Side-chain recognition between a minibinder and a DUF4258 protein

The target was a DUF4258 domain-containing protein from Pseudomonadota, possibly one domain of a longer chain.

Target sequence: MTTWESQRFGKRVQLTHHAVDRMAQRHLDHADLEDLIETGSVKQKDSEHWWIFKHFPRRDDNLVRAAVLAREALIIKTIMTHWEERDG

The site spanned a helix, several strands and a loop near the C-terminus, and was rich in basic and aromatic side chains. A 93-residue minibinder faced it mainly with its second and fourth helices.

Starting binder: SPILDRFRRLFRRYGVSPYNARNILDIVADFFKEARRLGASEREQRRIADEFLRALDRILRRDPNALEELVAKLQDLADERLAELRERARRRQ

Computed backbone of the complex, before any changes:
């Protein structure tokens, strides 16, 4: 399923083709992505450009981050793994 | 790939970590794979790479830590070029 409604944000969630490919490449299933969106930490660059990120205890490639374009829908532009925070 | 090597050199030049660079290179690699599938010539691929590299260099020169802005810009450029290539491929039918 490539679209669904987020309870947390009250918006539809849509994935780009690249994001779908990243999920497959990084073995991240739909339930993982739902968990990321519904429970992950949000960092907003501005009203439309968000990062949603989370540490998944069972993964060895944390942090997992989604780059999100937040408009009428949440568009998942990509998913990154092993992301290293500069602030952190 | 000679094109991907140019991006790797850019990221090394500005000190982008290998793990972060890998994530960004995946976006680049996926774009050029799709561009080739859609019929982009080697010359056209080089022109697009030049465009992408210039835009990314400008961002990193101002702030090597602006990776969120970098990713967003790269994705916008890739979306624009893929839309054009897809439209062209459709017209050749």
């Amino acid at each position: 399923m490539t679209t669904w409604e987020s309870q947390r944000f009250g918006k539809r969630v849509q994935l780009t083709h690249h994001a779908v490919d990243r999920m497959a490449q990084r073995h991240l299933d739909h339930a993982d992505l739902e968990d990321l969106i519904e429970t992950g930490s949000v960092k907003q660059k501005d009203s439309e450009h968000w990062w949603i990120f989370k540490h998944f205890p069972r993964r060895d490639d944390n942090l997992v981050r989604a780059a999100v374009l937040a408009r009428e829908a949440l568009i998942i532009k990509t998913i990154m793994t092993h992301w290293e925070e500069r602030d952190g | 790939s000679p094109i991907l090597d140019r991006f790797r050199r850019l990221f090394r030049r500005y000190g982008v970590s290998p793990y972060n660079a890998r994530n960004i290179l995946d976006i680049v690699a996926d774009f050029f794979k799709e561009a080739r599938r859609l019929g982009a010539s080697e010359r056209e691929q080089r022109r697009i790479a030049d465009e992408f590299l210039r835009a990314l260099d400008r961002i990193l020169r101002r702030d090597p830590n602006a990776l969120e802005e970098l990713v967003a810009k790269l994705q916008d450029l890739a979306d624009e070029r893929l839309a054009e290539l897809r439209e062209r491929a459709r017209r050749r039918q």

All structures and outcomes were computed rather than measured, so every statement about binding is a prediction from a modeled interface. Each mutant was compared with the parent sequence, meaning the best design up to that point.

1. Asparagine was put in place of binder Tyr19, which lay against target His82 and Glu84. The mutant scored about level with the parent sequence and was not kept. Asn19 still touched His82 and hydrogen-bonded to Glu84, while binder Arg22 lost a hydrogen bond to target Thr81. The aromatic ring appeared dispensable.

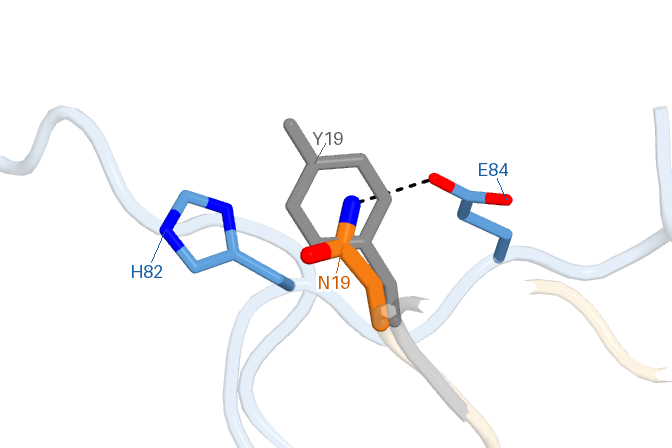
Asparagine in place of Tyr19 beside target His82 and Glu84, with the old side chain gray, the new one orange and target residues blue. Here and below, any dashes link polar atoms that lie close in one sampled model; the discussion ignores those that don't recur across predictions.

2. The binder received lysine in place of Arg22, which hydrogen-bonded to target Thr81, and glutamate in place of Asp30, which bonded to target His18 and formed a salt bridge with target Arg22. Predicted affinity fell sharply. No reliable pose emerged. Both charges were conserved, suggesting that side-chain geometry mattered at one position or both.

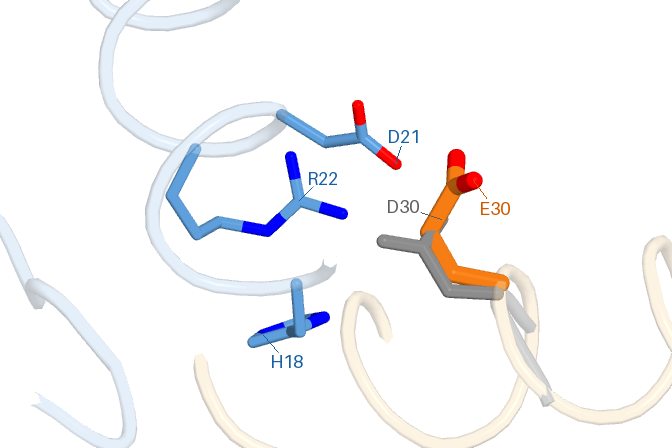
Glutamate in place of Asp30, laid onto the parent's pose near target His18, Asp21 and Arg22.

3. Aspartate in place of binder Asn23 was paired with asparagine in place of Asp30. Asn23 had touched target Met80 and Trp83 and bonded to the Thr81 backbone; Asp30 had engaged target His18 and Arg22. The calculation strongly disfavored the pair. The complex could not be modeled with confidence. Burying a new charge or removing a salt bridge could each have been responsible.

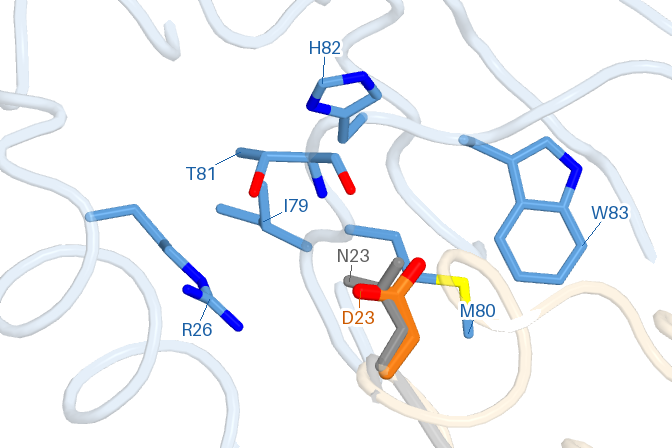
Aspartate in place of Asn23, laid onto the parent's pose near target Met80, Thr81 and Trp83.

4. This mutant had phenylalanine in place of binder Leu67, which rested on target Trp83, and glutamate in place of Asp79, which paired with target Lys77. It scored far below the parent sequence. Its placement was uncertain. Crowding near Trp83 was plausible, but the two replacements could not be separated.

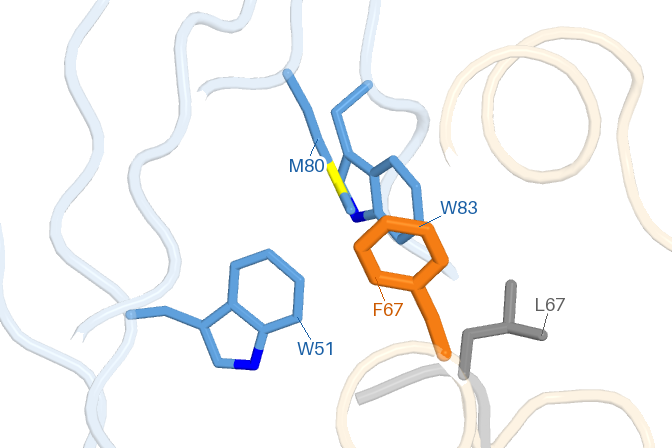
Phenylalanine in place of Leu67, laid onto the parent's pose near target Trp51, Met80 and Trp83.

5. Asparagine in place of binder Tyr19, beside target His82 and Glu84, was combined with aspartate in place of Glu68, which bonded to target Trp51 and paired with target Arg65. Predicted binding was much stronger, and the mutant became the parent sequence. Asn19 behaved as before. Asp68 stayed against Trp51 and formed salt bridges with both Lys43 and Arg65 of the target. Since Asn19 alone had been neutral, the gain probably came from the shorter acid sitting between two positive charges.

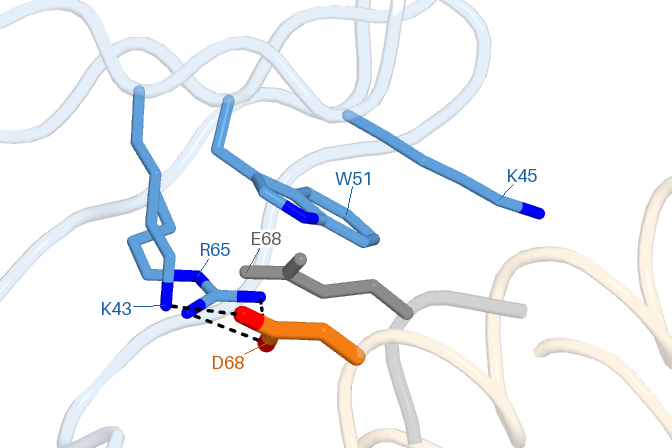
Aspartate in place of Glu68 among target Lys43, Trp51 and Arg65.

6. Serine went in place of binder Asn20, which touched target Trp83 and bonded to the Glu84 backbone, and proline in place of Asp68, the partner of target Lys43 and Arg65. The mutant was far inferior by the score. No dependable pose was found. Proline removed the charge and may have strained the helix, while serine may have been too short to reach the backbone.

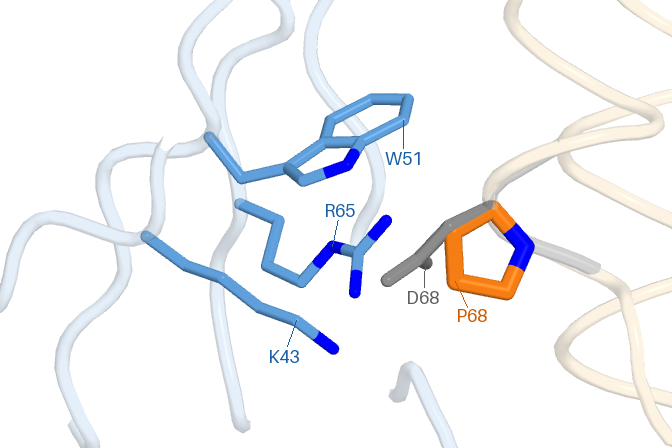
Proline in place of Asp68, laid onto the parent's pose near target Lys43, Trp51 and Arg65.

7. Glycine was put in place of binder Gln75, which only grazed target Ala67, Lys77 and Thr78. Predicted affinity fell. Gly75 made no lasting contact, and binder Asp26 lost a salt bridge to target Arg22. Glycine probably left a gap and loosened the helix.

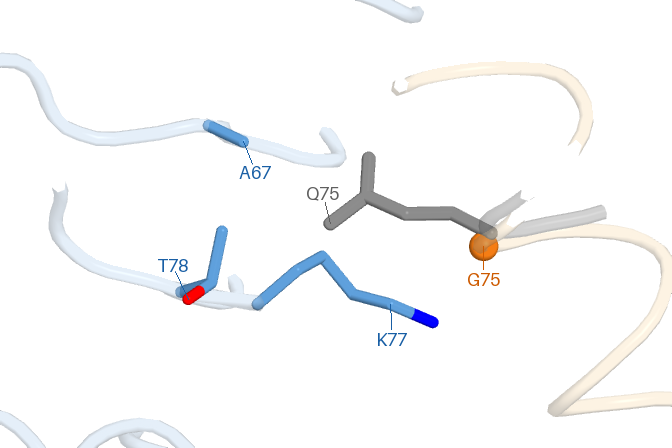
Glycine in place of Gln75 near target Ala67, Lys77 and Thr78.

8. The binder received serine in place of Pro2, which had no stable contact with the target, and phenylalanine in place of Ala72, which touched target Lys45. The calculation favored this mutant, and both replacements were carried forward. Ser2 remained off the interface, whereas Phe72 lay against target His49, Trp51 and Ala67. Binder Glu69 and Gln75 also gained contacts with target Lys45 and Lys77, respectively. Aromatic packing was the likelier cause, though it was not tested alone.

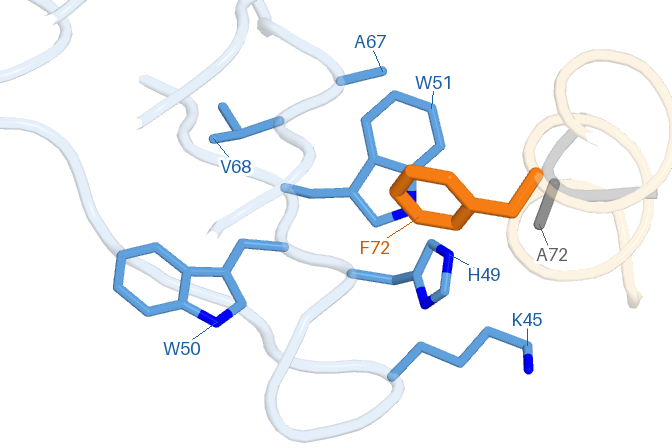
Phenylalanine in place of Ala72 near target Lys45, His49, Trp51 and Ala67.

9. Leucine was tried in place of binder Asn20, the neighbor of target Trp83 and Glu84. Predicted binding was much weaker. The mutant had no well-defined pose. Leucine is similar in size but cannot form side-chain hydrogen bonds, which suggested that the link to the Glu84 backbone was important.

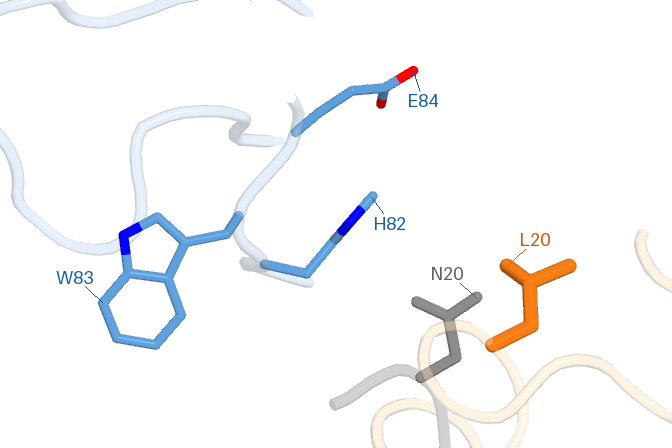
Leucine in place of Asn20 beside target His82, Trp83 and Glu84.

10. Leucine in place of binder Ile24, which brushed target Trp83, accompanied alanine in place of Phe72, which covered target His49, Trp51 and Ala67. The mutant scored below the parent sequence. Leu24 made no persistent contact, and Ala72 reached only target Lys45. Binder Asp68 gained a hydrogen bond to Trp51, but binder Asn23 lost one to target Arg26. Losing the ring probably contributed, although Leu24 may have too.

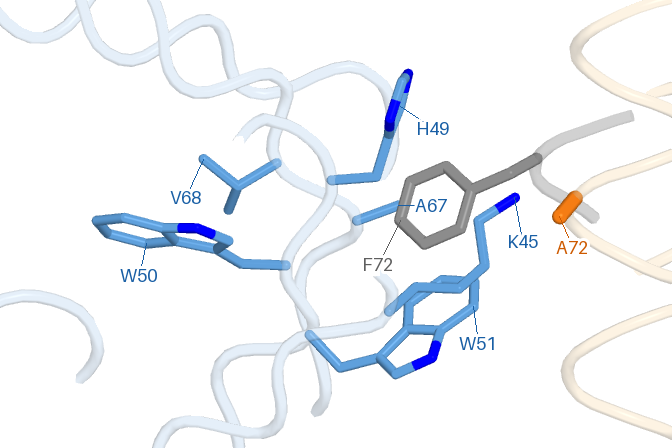
Alanine in place of Phe72 near target Lys45, His49, Trp51 and Ala67.

11. Glutamate was put in place of binder Asp79, which paired with target Lys77. Predicted affinity was essentially unchanged, and the parent sequence was retained. Glu79 held no steady contact, so this salt bridge seemed to contribute little. That made Phe67 the likelier cause of the loss in mutant 4, albeit in a different background.

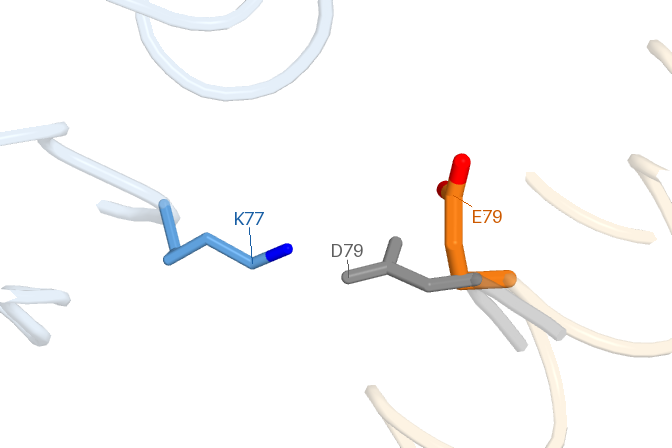
Glutamate in place of Asp79 near target Lys77.

12. Tyrosine went in place of binder Asp68, which bridged target Lys43 and Arg65 beside Trp51. The calculation heavily disfavored it. Tyr68 lay against Lys43 and Trp51 and hydrogen-bonded to target Arg65 and Glu85, but both salt bridges were gone. Neutral contacts apparently could not substitute for a negative charge there.

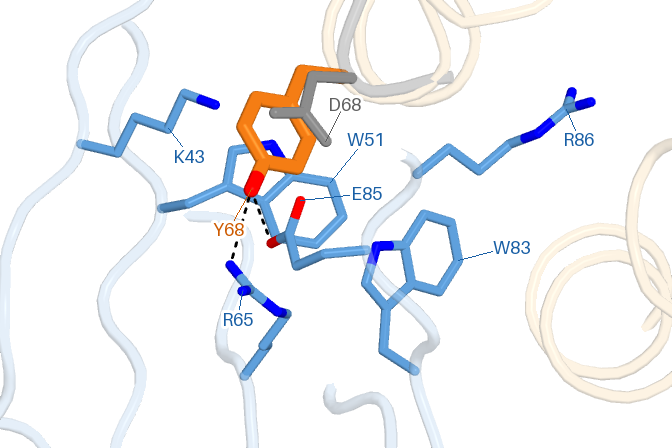
Tyrosine in place of Asp68 among target Lys43, Trp51, Arg65 and Glu85.

13. Phenylalanine was put in place of binder Gln75, which by then rested on target Lys77. The mutant was superior by the score and became the parent sequence. Phe75 touched target His18, Lys77 and Thr78, and binder Phe72 additionally reached target Val68. The ring probably filled space between the target's helix and strand, outweighing the loss of contacts between binder Asp26 and target Arg22 and between binder Glu69 and target Lys45.

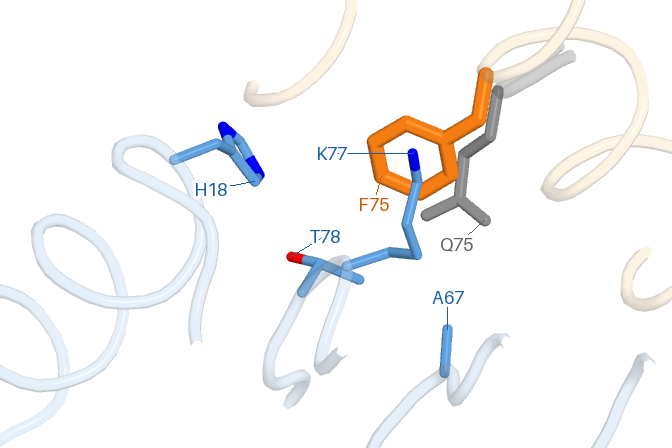
Phenylalanine in place of Gln75 near target His18, Lys77 and Thr78.

14. Leucine was tried in place of binder Phe72, which covered target His49, Trp51, Ala67 and Val68. Predicted binding was weaker. Leu72 touched target Lys45, His49 and Trp51 but missed Ala67 and Val68, and binder Phe75 lost target His18. This single replacement supported a role for Phe72 itself, whose broad ring seemed to fit better than a smaller hydrophobic group.

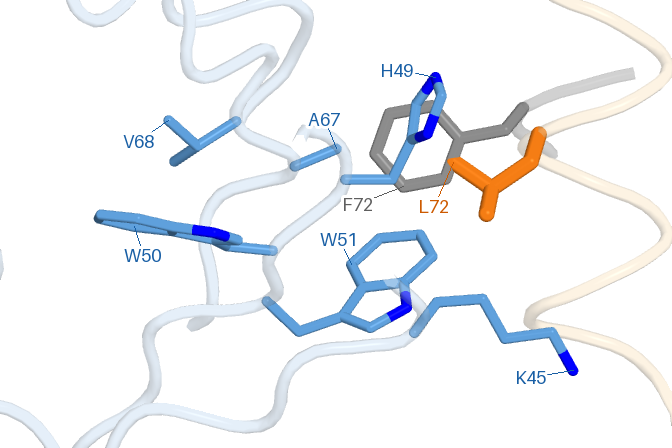
Leucine in place of Phe72 near target His49, Trp51, Ala67 and Val68.

15. Asparagine went in place of binder Ile27, which leaned on target His18. Predicted affinity dropped steeply. Asn27 hydrogen-bonded to target Thr78, but neither it nor binder Phe75 lay against His18. The new bond apparently did not repay the lost nonpolar packing.

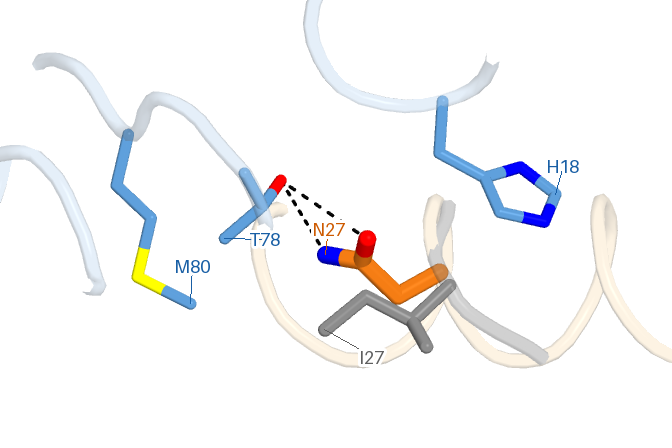
Asparagine in place of Ile27 near target His18, Thr78 and Met80.

16. The binder received phenylalanine in place of Ile27, beside target His18, and lysine in place of Phe72, on the patch around target Trp51. The mutant scored far below the parent sequence. Phe27 still touched His18, but binder Phe75 lost that contact and gained target Ala67. Lys72 reached only target Lys45 and His49. Crowding at His18, lost aromatic packing and a positive charge near Lys45 could all have contributed.

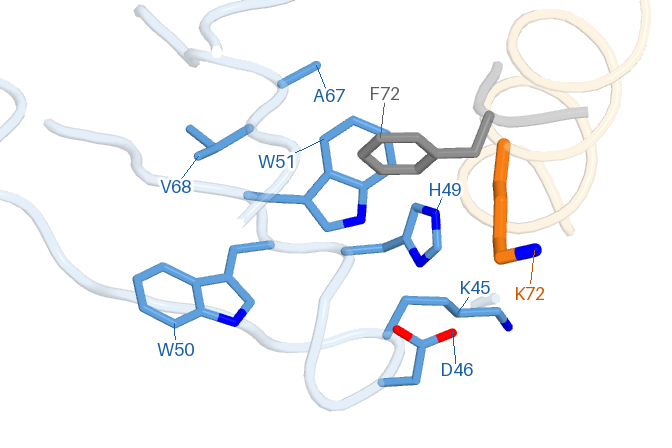
Lysine in place of Phe72 near target Lys45, His49 and Trp51.

17. Tyrosine was put in place of binder Phe75, which touched target His18, Lys77 and Thr78. It was far inferior by the score. Tyr75 kept Lys77 and Thr78 and bonded to the Lys77 backbone, yet both it and binder Ile27 lost His18. Accommodating the hydroxyl probably disturbed a closely fitted cluster.

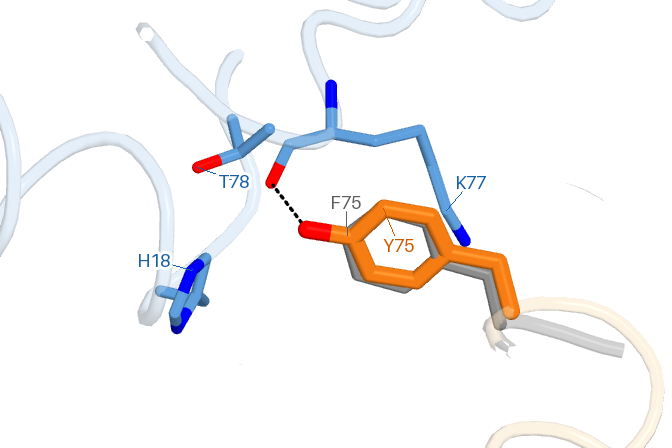
Tyrosine in place of Phe75 near target His18, Lys77 and Thr78.

18. Tyrosine in place of binder Asn19 was paired with phenylalanine in place of Asn20. Both asparagines had hydrogen-bonded to target Glu84. Predicted binding was far weaker. Tyr19 touched only target His82, and Phe20 only target Trp83. Binder Asn23, Ile27 and Asn65 lost packing with target Trp83, His18 and Arg86, respectively. Because tyrosine and asparagine had earlier been interchangeable at position 19, Phe20 was the likelier cause.

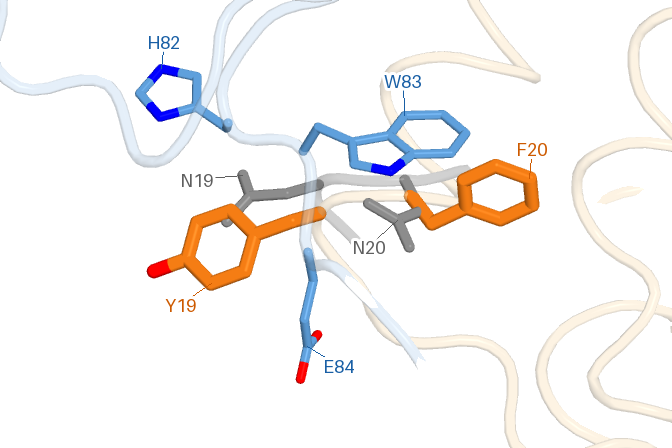
Tyrosine in place of Asn19 and phenylalanine in place of Asn20, beside target His82, Trp83 and Glu84.

19. Tyrosine went in place of binder Asp30, which bonded to target His18 and paired with target Arg22, close to the like charge of target Asp21. The calculation strongly disfavored it. Tyr30 touched His18 but made neither polar link, and binder Ile27 and Phe75 both lost His18. The bulky ring seemed to disrupt this cluster, at a cost that small contacts gained elsewhere did not offset.

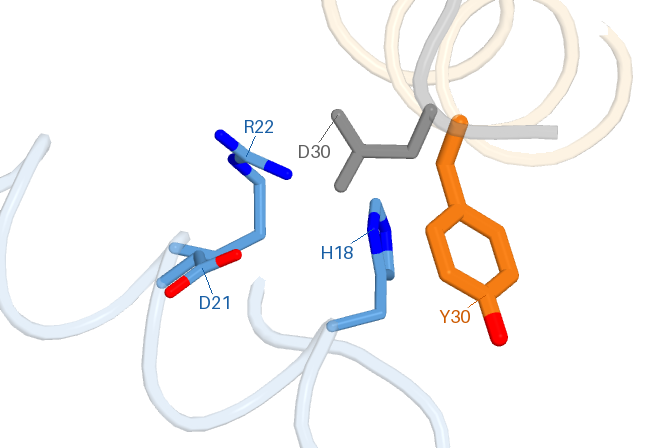
Tyrosine in place of Asp30 near target His18, Asp21 and Arg22.

The best design overall was mutant 13, which carried Ser2, Asn19, Asp68, Phe72 and Phe75. It scored far above the starting binder, and its interface was predicted with confidence.

Final binder: SSILDRFRRLFRRYGVSPNNARNILDIVADFFKEARRLGASEREQRRIADEFLRALDRILRRDPNALDELVFKLFDLADERLAELRERARRRQ

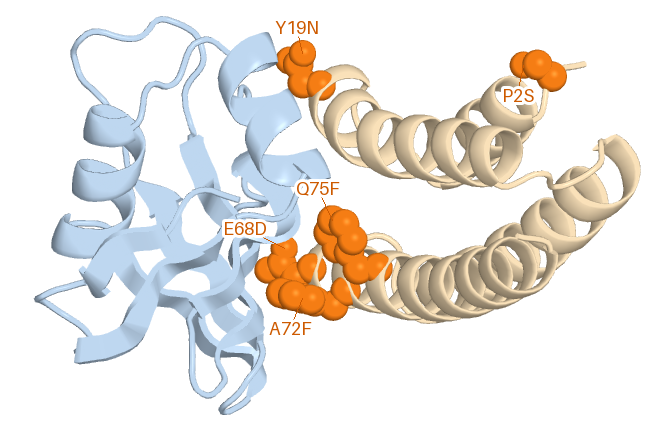
The final complex, with the target pale blue, the binder pale orange and side chains that differ from the start shown as orange spheres.

The predictions favored a binder with a short acid at position 68, between target Lys43 and Arg65, and phenylalanine at 72, over target His49, Trp51, Ala67 and Val68. Around target His18 they favored a close-fitting trio: nonpolar Ile27, Phe75 and Asp30, which also paired with target Arg22. Along the target's C-terminal loop they favored asparagine at binder position 20, bonded to the Glu84 backbone. Binder Arg22, Asn23 and Leu67 were changed only in pairs, all disfavored, so keeping them was the cautious choice, while positions 19 and 79 tolerated the alternatives tried. The replacements to avoid were those that removed the charge at 68 or 30, put a hydrophobic group at 20, shrank the side chain at 72 or 75, or gained a hydrogen bond at the expense of packing around His18.